Q: The target is the self-protective colicin-like immunity protein from Pseudomonadaceae, with this sequence: MIANHEERYAAVVAEMIAAGLVDRSELPTLEALTQTIKDTMEDEALSFPDFESFFAWWDVVTAYDQMDEESSAERHKPALEVAFDLLVSQGYFEST

The starting binder is: SLAALFSGISWEEFRIRLRGRRDILRFLARVMGISEEEAFRRVIERMMRMTRREKRELAELMARMGRGEYEEVERETLEFFRRVDERLRQ

A model of the two together, with the target as the first chain:
């Protein structure tokens, strides 16, 4: 059984809001997040074998100074994984 | 709003870094004599093994390249990856 991506995303968003990182109005929809990922890959033949390779790339692109060891990308990793899994399920990373 | 995804950088900065990344990959492919696709795979492999400091340094190179500082950033990018590779040999 594959998890409902919208339900997974809603759960992740709820956790981020409960942690006080953001409020609800500041977060994108799952659709907007997946579109943002697609937009970052528009001009390149990018293929990621798994989520961890995609996450490493995203972590670099969004890197900035922090006082602790946790990156901005790491705080959003569960949301990014839902978006990545949705794109995989849609065949986005397949090459033909 | 996509601002929460980027926690600490603006959407404009994010787009500049994406442009710089493309130009860095093209540069690396050229100097290494390989395809852009192969250059991307090699860079991703290093990214998975970079420290947080190294990731920040690479992001700044991307931003500077995206702002048009090509010649200086090209030199610094080669030095950066050499240092990463030296660390990874340890």

A: All structures and binding changes here are computed by a model that predicts and rates each variant's interface, and none is measured.

Q: The first step is F6Y/F40H/R52Y/R56Y. What do the original residues touch, and how does it fare?

A: Phe6 rests on target Trp58 and Thr62, and Phe40 on target Leu46, Phe48 and Trp57. Arg52 hydrogen-bonds to the target's Glu69 backbone, and Arg56 forms a salt bridge with its Asp65. The set is expected to enhance affinity and becomes the current lead. Tyr52 spreads over target Asp59, Ala63 and Glu69 to Ser71, and hydrogen-bonds to the Tyr64 backbone. His40 bonds to the target's Ser47 backbone, Tyr56 lies along its Ala63 to Asp65, and Tyr6 makes little contact. Tyr52's broad fit may help, but no mutation is isolated.

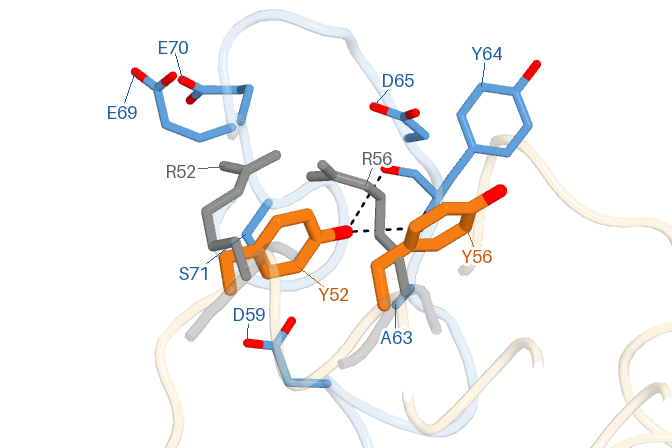
R52Y and R56Y near target Ala63, Tyr64, Asp65 and Glu69, with old side chains gray, new ones orange and target residues blue. Dashes in these pictures mark polar contacts in a single prediction; the text follows the consensus of the predictions, so the two can differ.

Q: What about Y52R/L58W, both in helix 4?

A: Tyr52 holds that broad patch, and Leu58 touches target Val60. The pair ranks lower and is dropped. Arg52 keeps only a hydrogen bond to the target's Glu69 backbone, while Trp58 reaches nothing beyond the same valine. Losing the tyrosine's coverage is the likelier cause.

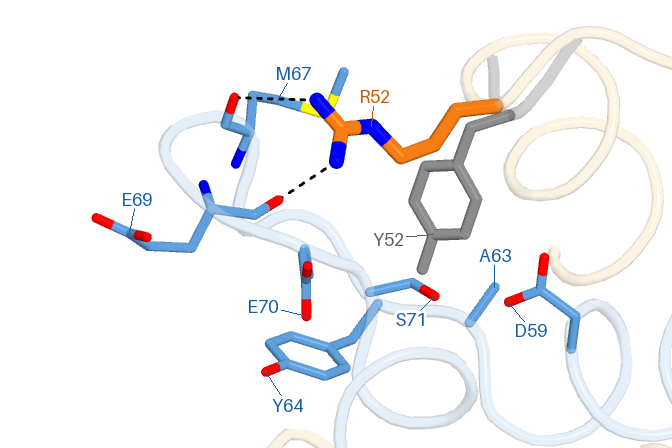
Y52R beside target Asp59, Ala63, Tyr64 and Glu69.

Q: How does Y6E/R17I do?

A: Tyr6, in helix 1, grazes target Leu33 and Ser72, while Arg17, in helix 2, hydrogen-bonds to the target backbone at Val61 and Ala63. This variant comes out behind in the prediction. Glu6 finds no steady partner, and Ile17 touches target Val61 and Tyr64 but has no side-chain donor for those bonds. Their loss could matter, as could adding negative charge near an acidic target.

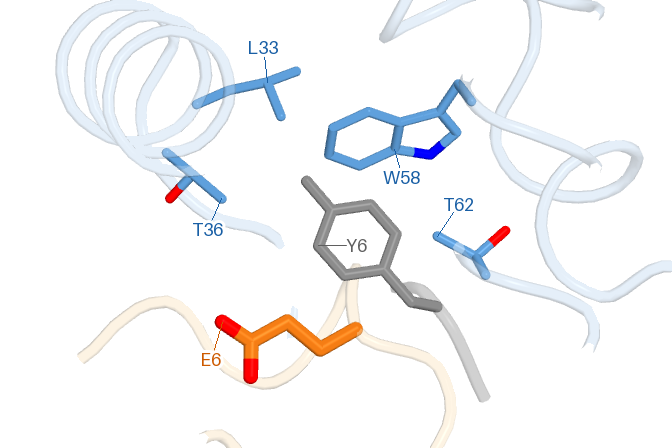
Y6E near target Leu33, Thr36, Trp58 and Thr62.

Q: And F14W alone?

A: Phe14, in helix 2, sits against target Val61 and Thr62. The mutation is predicted to be harmless, with no real gain, so the current lead stays. The larger ring also reaches target Thr36, Thr40 and Trp58. There seems to be room here, but extra contact need not mean a better interface.

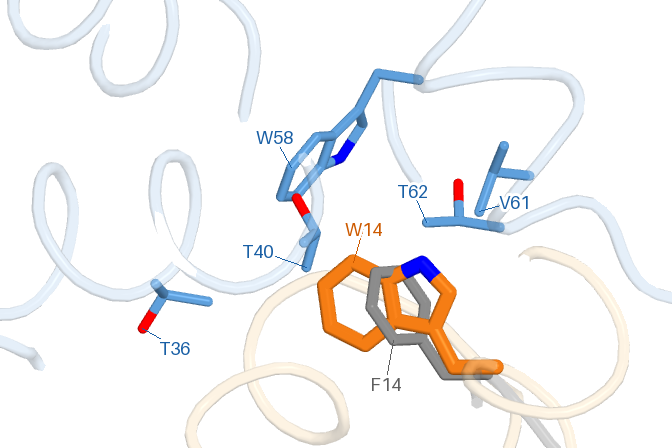
F14W among target Thr36, Thr40, Trp58, Val61 and Thr62.

Q: What happens with Y6Q/K55M?

A: Tyr6 has only its light contacts, whereas Lys55, in helix 4, lies on target Asp59 and Val60 and forms a salt bridge with the aspartate. The pair is expected to reduce affinity sharply. Gln6 has no stable contact, and Met55 keeps the packing without the charge. Binder Met48 also slips off target Ser53 and Ala56. The missing salt bridge is a plausible cause, though the polar residue at position 6 may contribute.

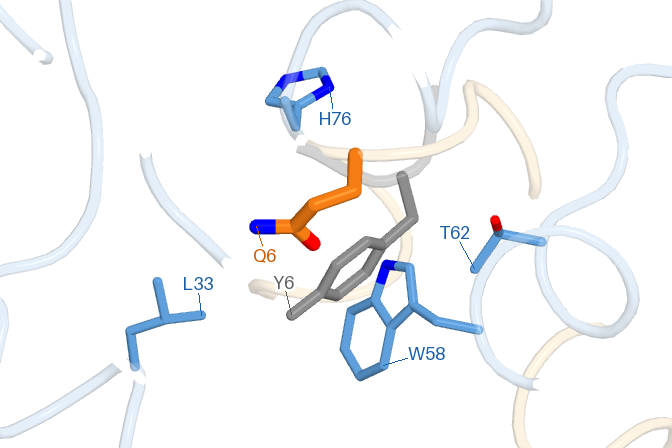
Y6Q near target Leu33, Trp58, Thr62 and His76.

Q: Where does L18K/A59E land?

A: Leu18, in helix 2, nestles against target Thr40, Trp57 and Val61, and Ala59, in helix 4, brushes target Val60 and Ala63. The variant ranks far lower. Lys18 turns toward target Asp39 and Glu42, forming a salt bridge with the latter, and Glu59 meets target Val61 and Tyr64. The binder shifts, and its Leu2, Ile9 and Phe14 lose contacts. Either new charge could be pulling it out of position.

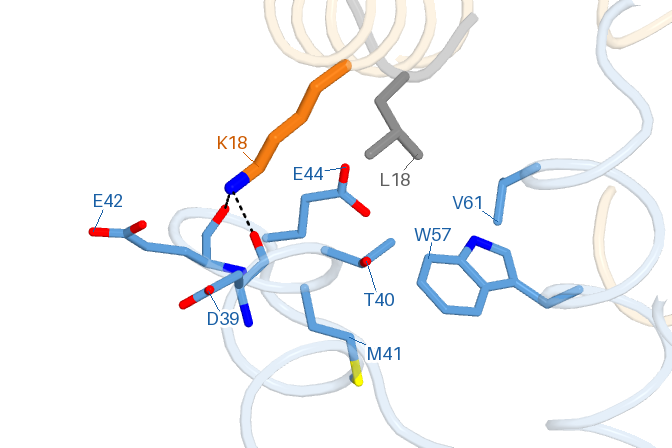
L18K with target Asp39, Thr40, Glu42, Trp57 and Val61.

Q: What does Y6L do by itself?

A: Tyr6 is still only skimming target Leu33 and Ser72. The change is predicted to be neutral and is not kept. Leu6 just reaches target Thr62, which suggests that the ring is dispensable in this design, at least when another hydrophobic group replaces it.

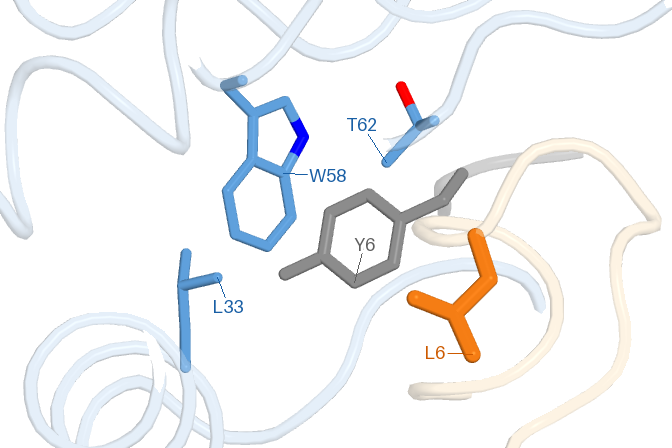
Y6L near target Leu33, Trp58 and Thr62.

Q: How about L5S/M48F?

A: Leu5, in helix 1, scarcely meets target His76, and Met48, in helix 3, lies over target Glu52, Ser53 and Ala56. Together the mutations are predicted to be harmful. Ser5 stays marginal and Phe48 covers the same patch, but binder His40 loses its backbone bond and Ile44 leaves the target's Phe48. The rigid ring may unsettle helix 3, although the serine cannot be ruled out.

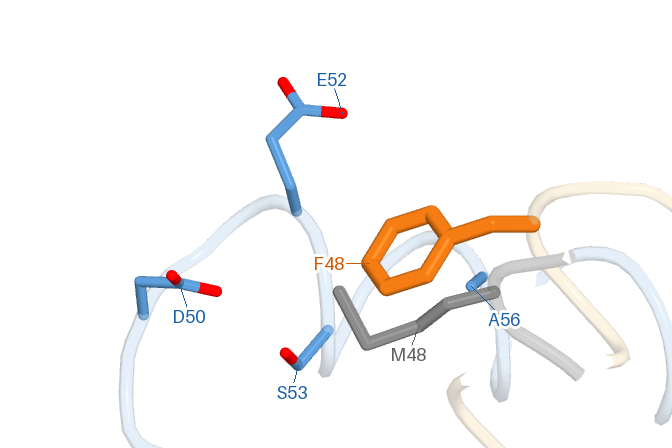
M48F against target Glu52, Ser53 and Ala56.

Q: What is the outcome for L18K/K55R?

A: Leu18 sits on target Thr40, Trp57 and Val61, and Lys55 pairs with target Asp59. This step comes out far behind in the prediction. Arg55 preserves the salt bridge, while Lys18 again leaves Trp57 and Val61 for the target's Asp39 and Glu42. Lys18 is common to two large drops, so its reach toward those acids is the main suspect, despite the salt bridge it makes.

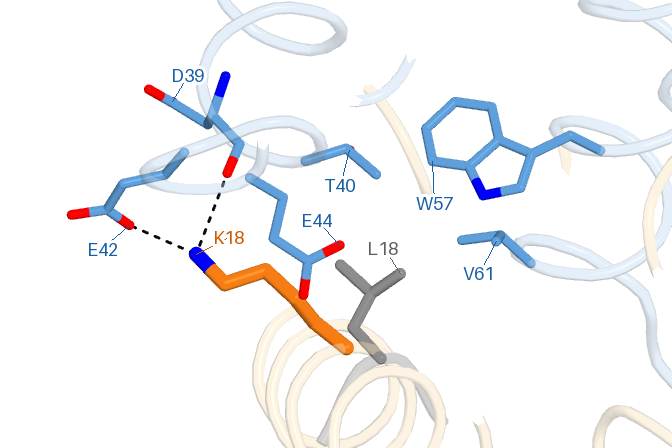
L18K near target Asp39, Glu42, Trp57 and Val61.

Q: And S7T/I44Y?

A: Ser7, in helix 1, lightly touches target Thr62, Tyr64 and Ser72. Ile44, in helix 3, fits against target Phe48, Ser53 and Trp57. The pair is expected to reduce affinity. Thr7 settles on the target's Thr62, but Tyr44 retains only Ser53, and binder His40 and Met48 lose contacts too. Tyrosine is probably too bulky for the space beside the target's aromatic rings.

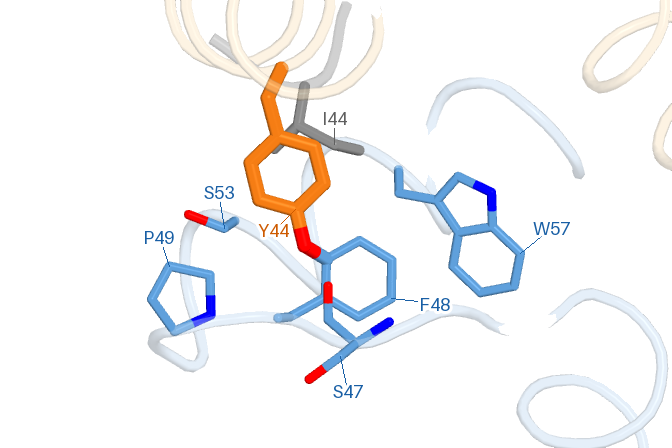
I44Y beside target Phe48, Ser53 and Trp57.

Q: What comes of R21F/Y56R?

A: Arg21, in helix 2, forms a salt bridge with target Glu44 and leans on Leu46 and Trp57. Tyr56 runs along target Ala63 to Asp65. The variant ranks about level and is set aside. Phe21 keeps the nonpolar contacts, and Arg56 restores the salt bridge to target Asp65. One bridge may offset the other, or neither may matter much.

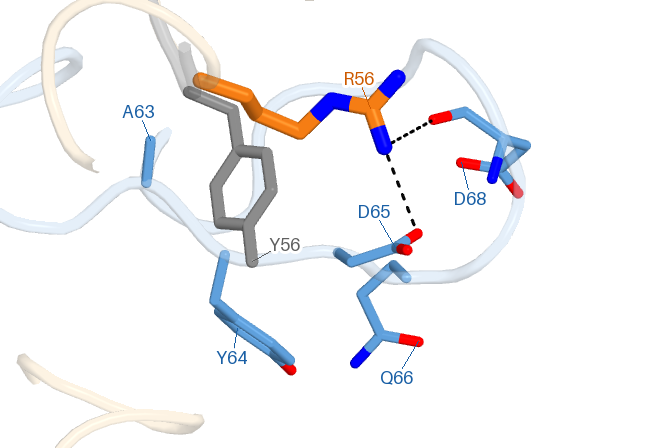
Y56R beside target Ala63, Tyr64 and Asp65.

Q: How does L18I compare?

A: Against Leu18, on target Thr40, Trp57 and Val61, it leaves predicted affinity essentially unchanged, and the current lead stands. Ile18 keeps those partners and adds target Glu44, as seems reasonable for a side chain of the same size and character.

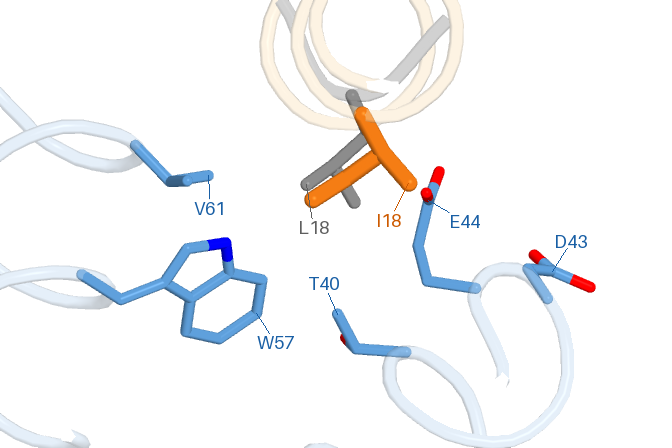
L18I among target Thr40, Glu44, Trp57 and Val61.

Q: What about L5N/Y6F?

A: Leu5 is at the fringe of target His76, and Tyr6 at the fringe of Leu33 and Ser72. The pair is predicted to be harmless but no better, and is not adopted. Asn5 has no lasting contact, while Phe6 settles on target Pro28, Leu33 and His76. Binder His40, Met48 and Tyr52 each lose some contact, perhaps cancelling that gain.

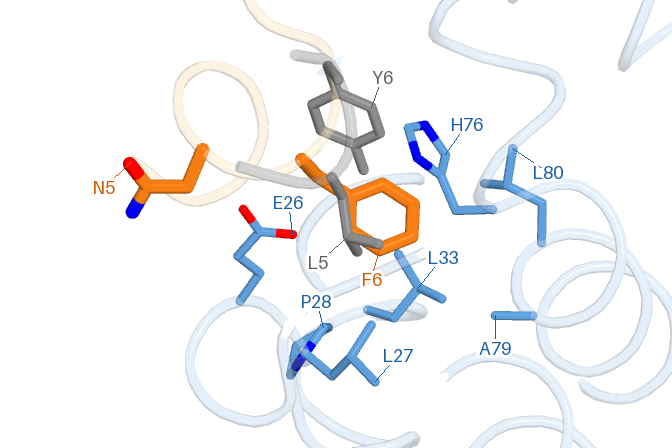
L5N and Y6F near target Pro28, Leu33 and His76.

Q: How does L18D/R21Y turn out?

A: Leu18 contacts target Thr40, Trp57 and Val61, and Arg21 contacts Glu44, Leu46 and Trp57. The pair comes out ahead in the prediction and becomes the current lead. Asp18 hardly touches the target, Tyr21 rests on its Leu46 and Trp57, and binder Arg22 gains a hydrogen bond to its Glu44 backbone. Leucine is apparently not essential, and a short acid, unlike lysine, would not be drawn toward target Glu42. Still, the contacts do not clearly explain the gain or say which mutation supplies it.

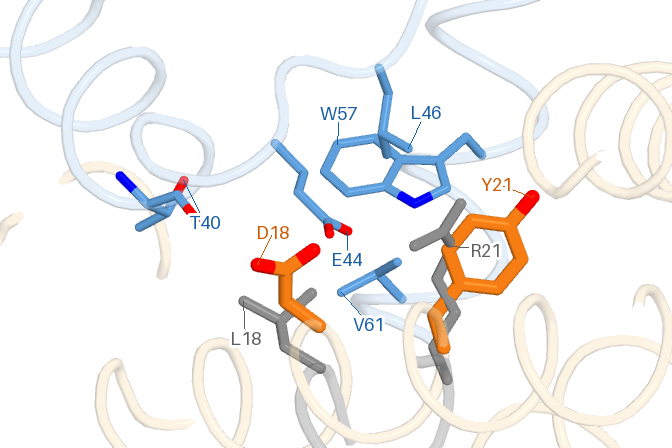
L18D and R21Y near target Thr40, Glu44, Leu46 and Trp57.

Q: And R26I/R53I?

A: Neither Arg26, in helix 2, nor Arg53, in helix 4, touches the target consistently. The variant ranks about the same and is not kept. The isoleucines also stay clear of the interface, which probably explains the indifference.

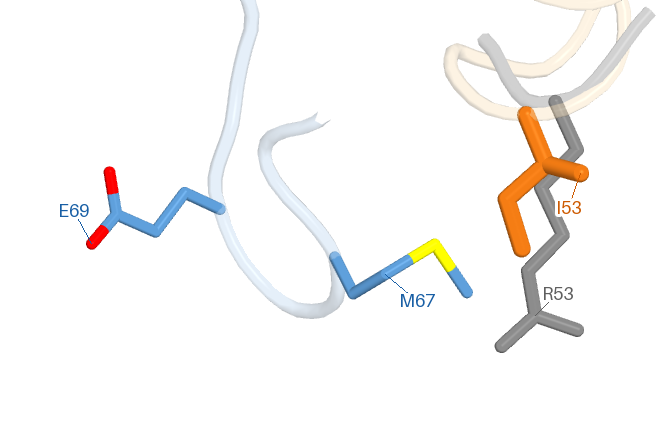
R53I with target Met67 and Glu69.

Q: What does S10R/Y56R do?

A: Ser10, in helix 2, has no steady partner, and Tyr56 lies along target Ala63 to Asp65. This step is predicted to be helpful and gives a new current lead. Both arginines lie against target Tyr64, with Arg56 also touching Asp65, and binder Leu2 gains target Glu26, Ser72 and Arg75. Positive charge plausibly suits this acidic loop. Y56R brought no gain alongside R21F, which hints at a role for Arg10 without isolating it.

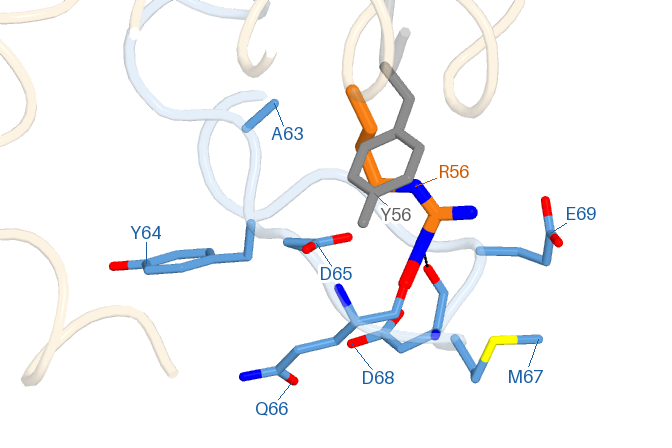
Y56R beside target Ala63, Tyr64, Asp65 and Met67.

Q: What about L5N on its own?

A: In the current lead, Leu5 rests on target Thr62 and Tyr64. The mutation is expected to enhance affinity and is kept. Asn5 hydrogen-bonds to target Ser72. It found no partner when paired with Y6F, so its benefit probably depends on how the surrounding residues position helix 1.

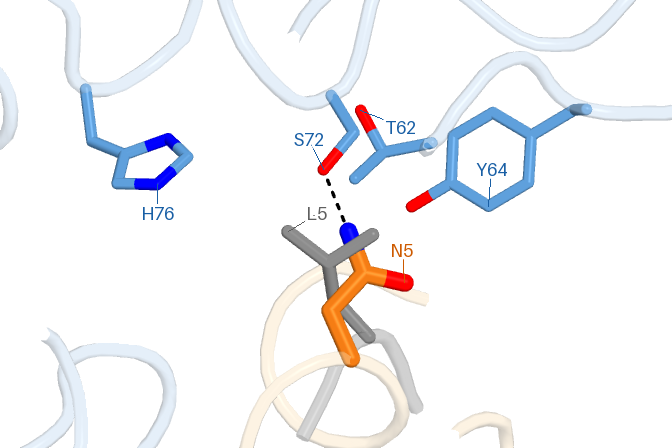
L5N near target Thr62, Tyr64, Ser72 and His76.

Q: Which design is best overall?

A: The one from that step, which ranks far higher than the start and has a confidently predicted interface. It carries L5N/F6Y/S10R/L18D/R21Y/F40H/R52Y, with position 56 back to arginine.

Its sequence is: SLAANYSGIRWEEFRIRDRGYRDILRFLARVMGISEEEAHRRVIERMMRMTYREKRELAELMARMGRGEYEEVERETLEFFRRVDERLRQ

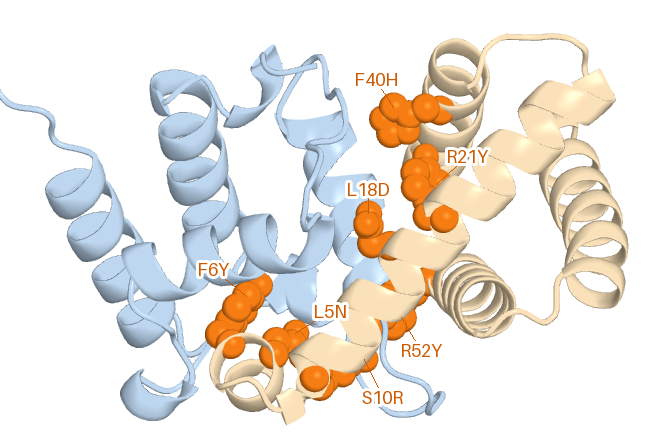
The final complex, with the target pale blue, the binder pale orange and side chains that differ from the start as orange spheres.

Q: What does this target want from a binder?

A: The predictions favor nonpolar cover for the target's Trp57 to Thr62 stretch and nearby Leu46 and Phe48. Binder Phe14, Tyr21, Ile44, Met47, Leu58 and Met62 provide it, with flexible Met48 alongside. Tyr6 ends up against target Leu33 and Trp58, and phenylalanine or leucine was tolerated there earlier.

Around that core, they favor side chains that hydrogen-bond to the target backbone: Arg10, Arg17, Arg22, His40 and the broadly packed Tyr52. They also favor Lys55 paired with target Asp59, Arg56 by target Tyr64, and Asn5 where it can reach target Ser72. Binder position 18 accepts leucine, isoleucine or, alongside Tyr21, aspartate.

The predictions weigh against lysine at binder position 18, aromatic rings at 44 or 48, glutamate or glutamine at 6, and giving up Arg17, Tyr52 or the charge at 55. All these warnings come from paired mutations, so they are inferences, with Lys18 the best supported.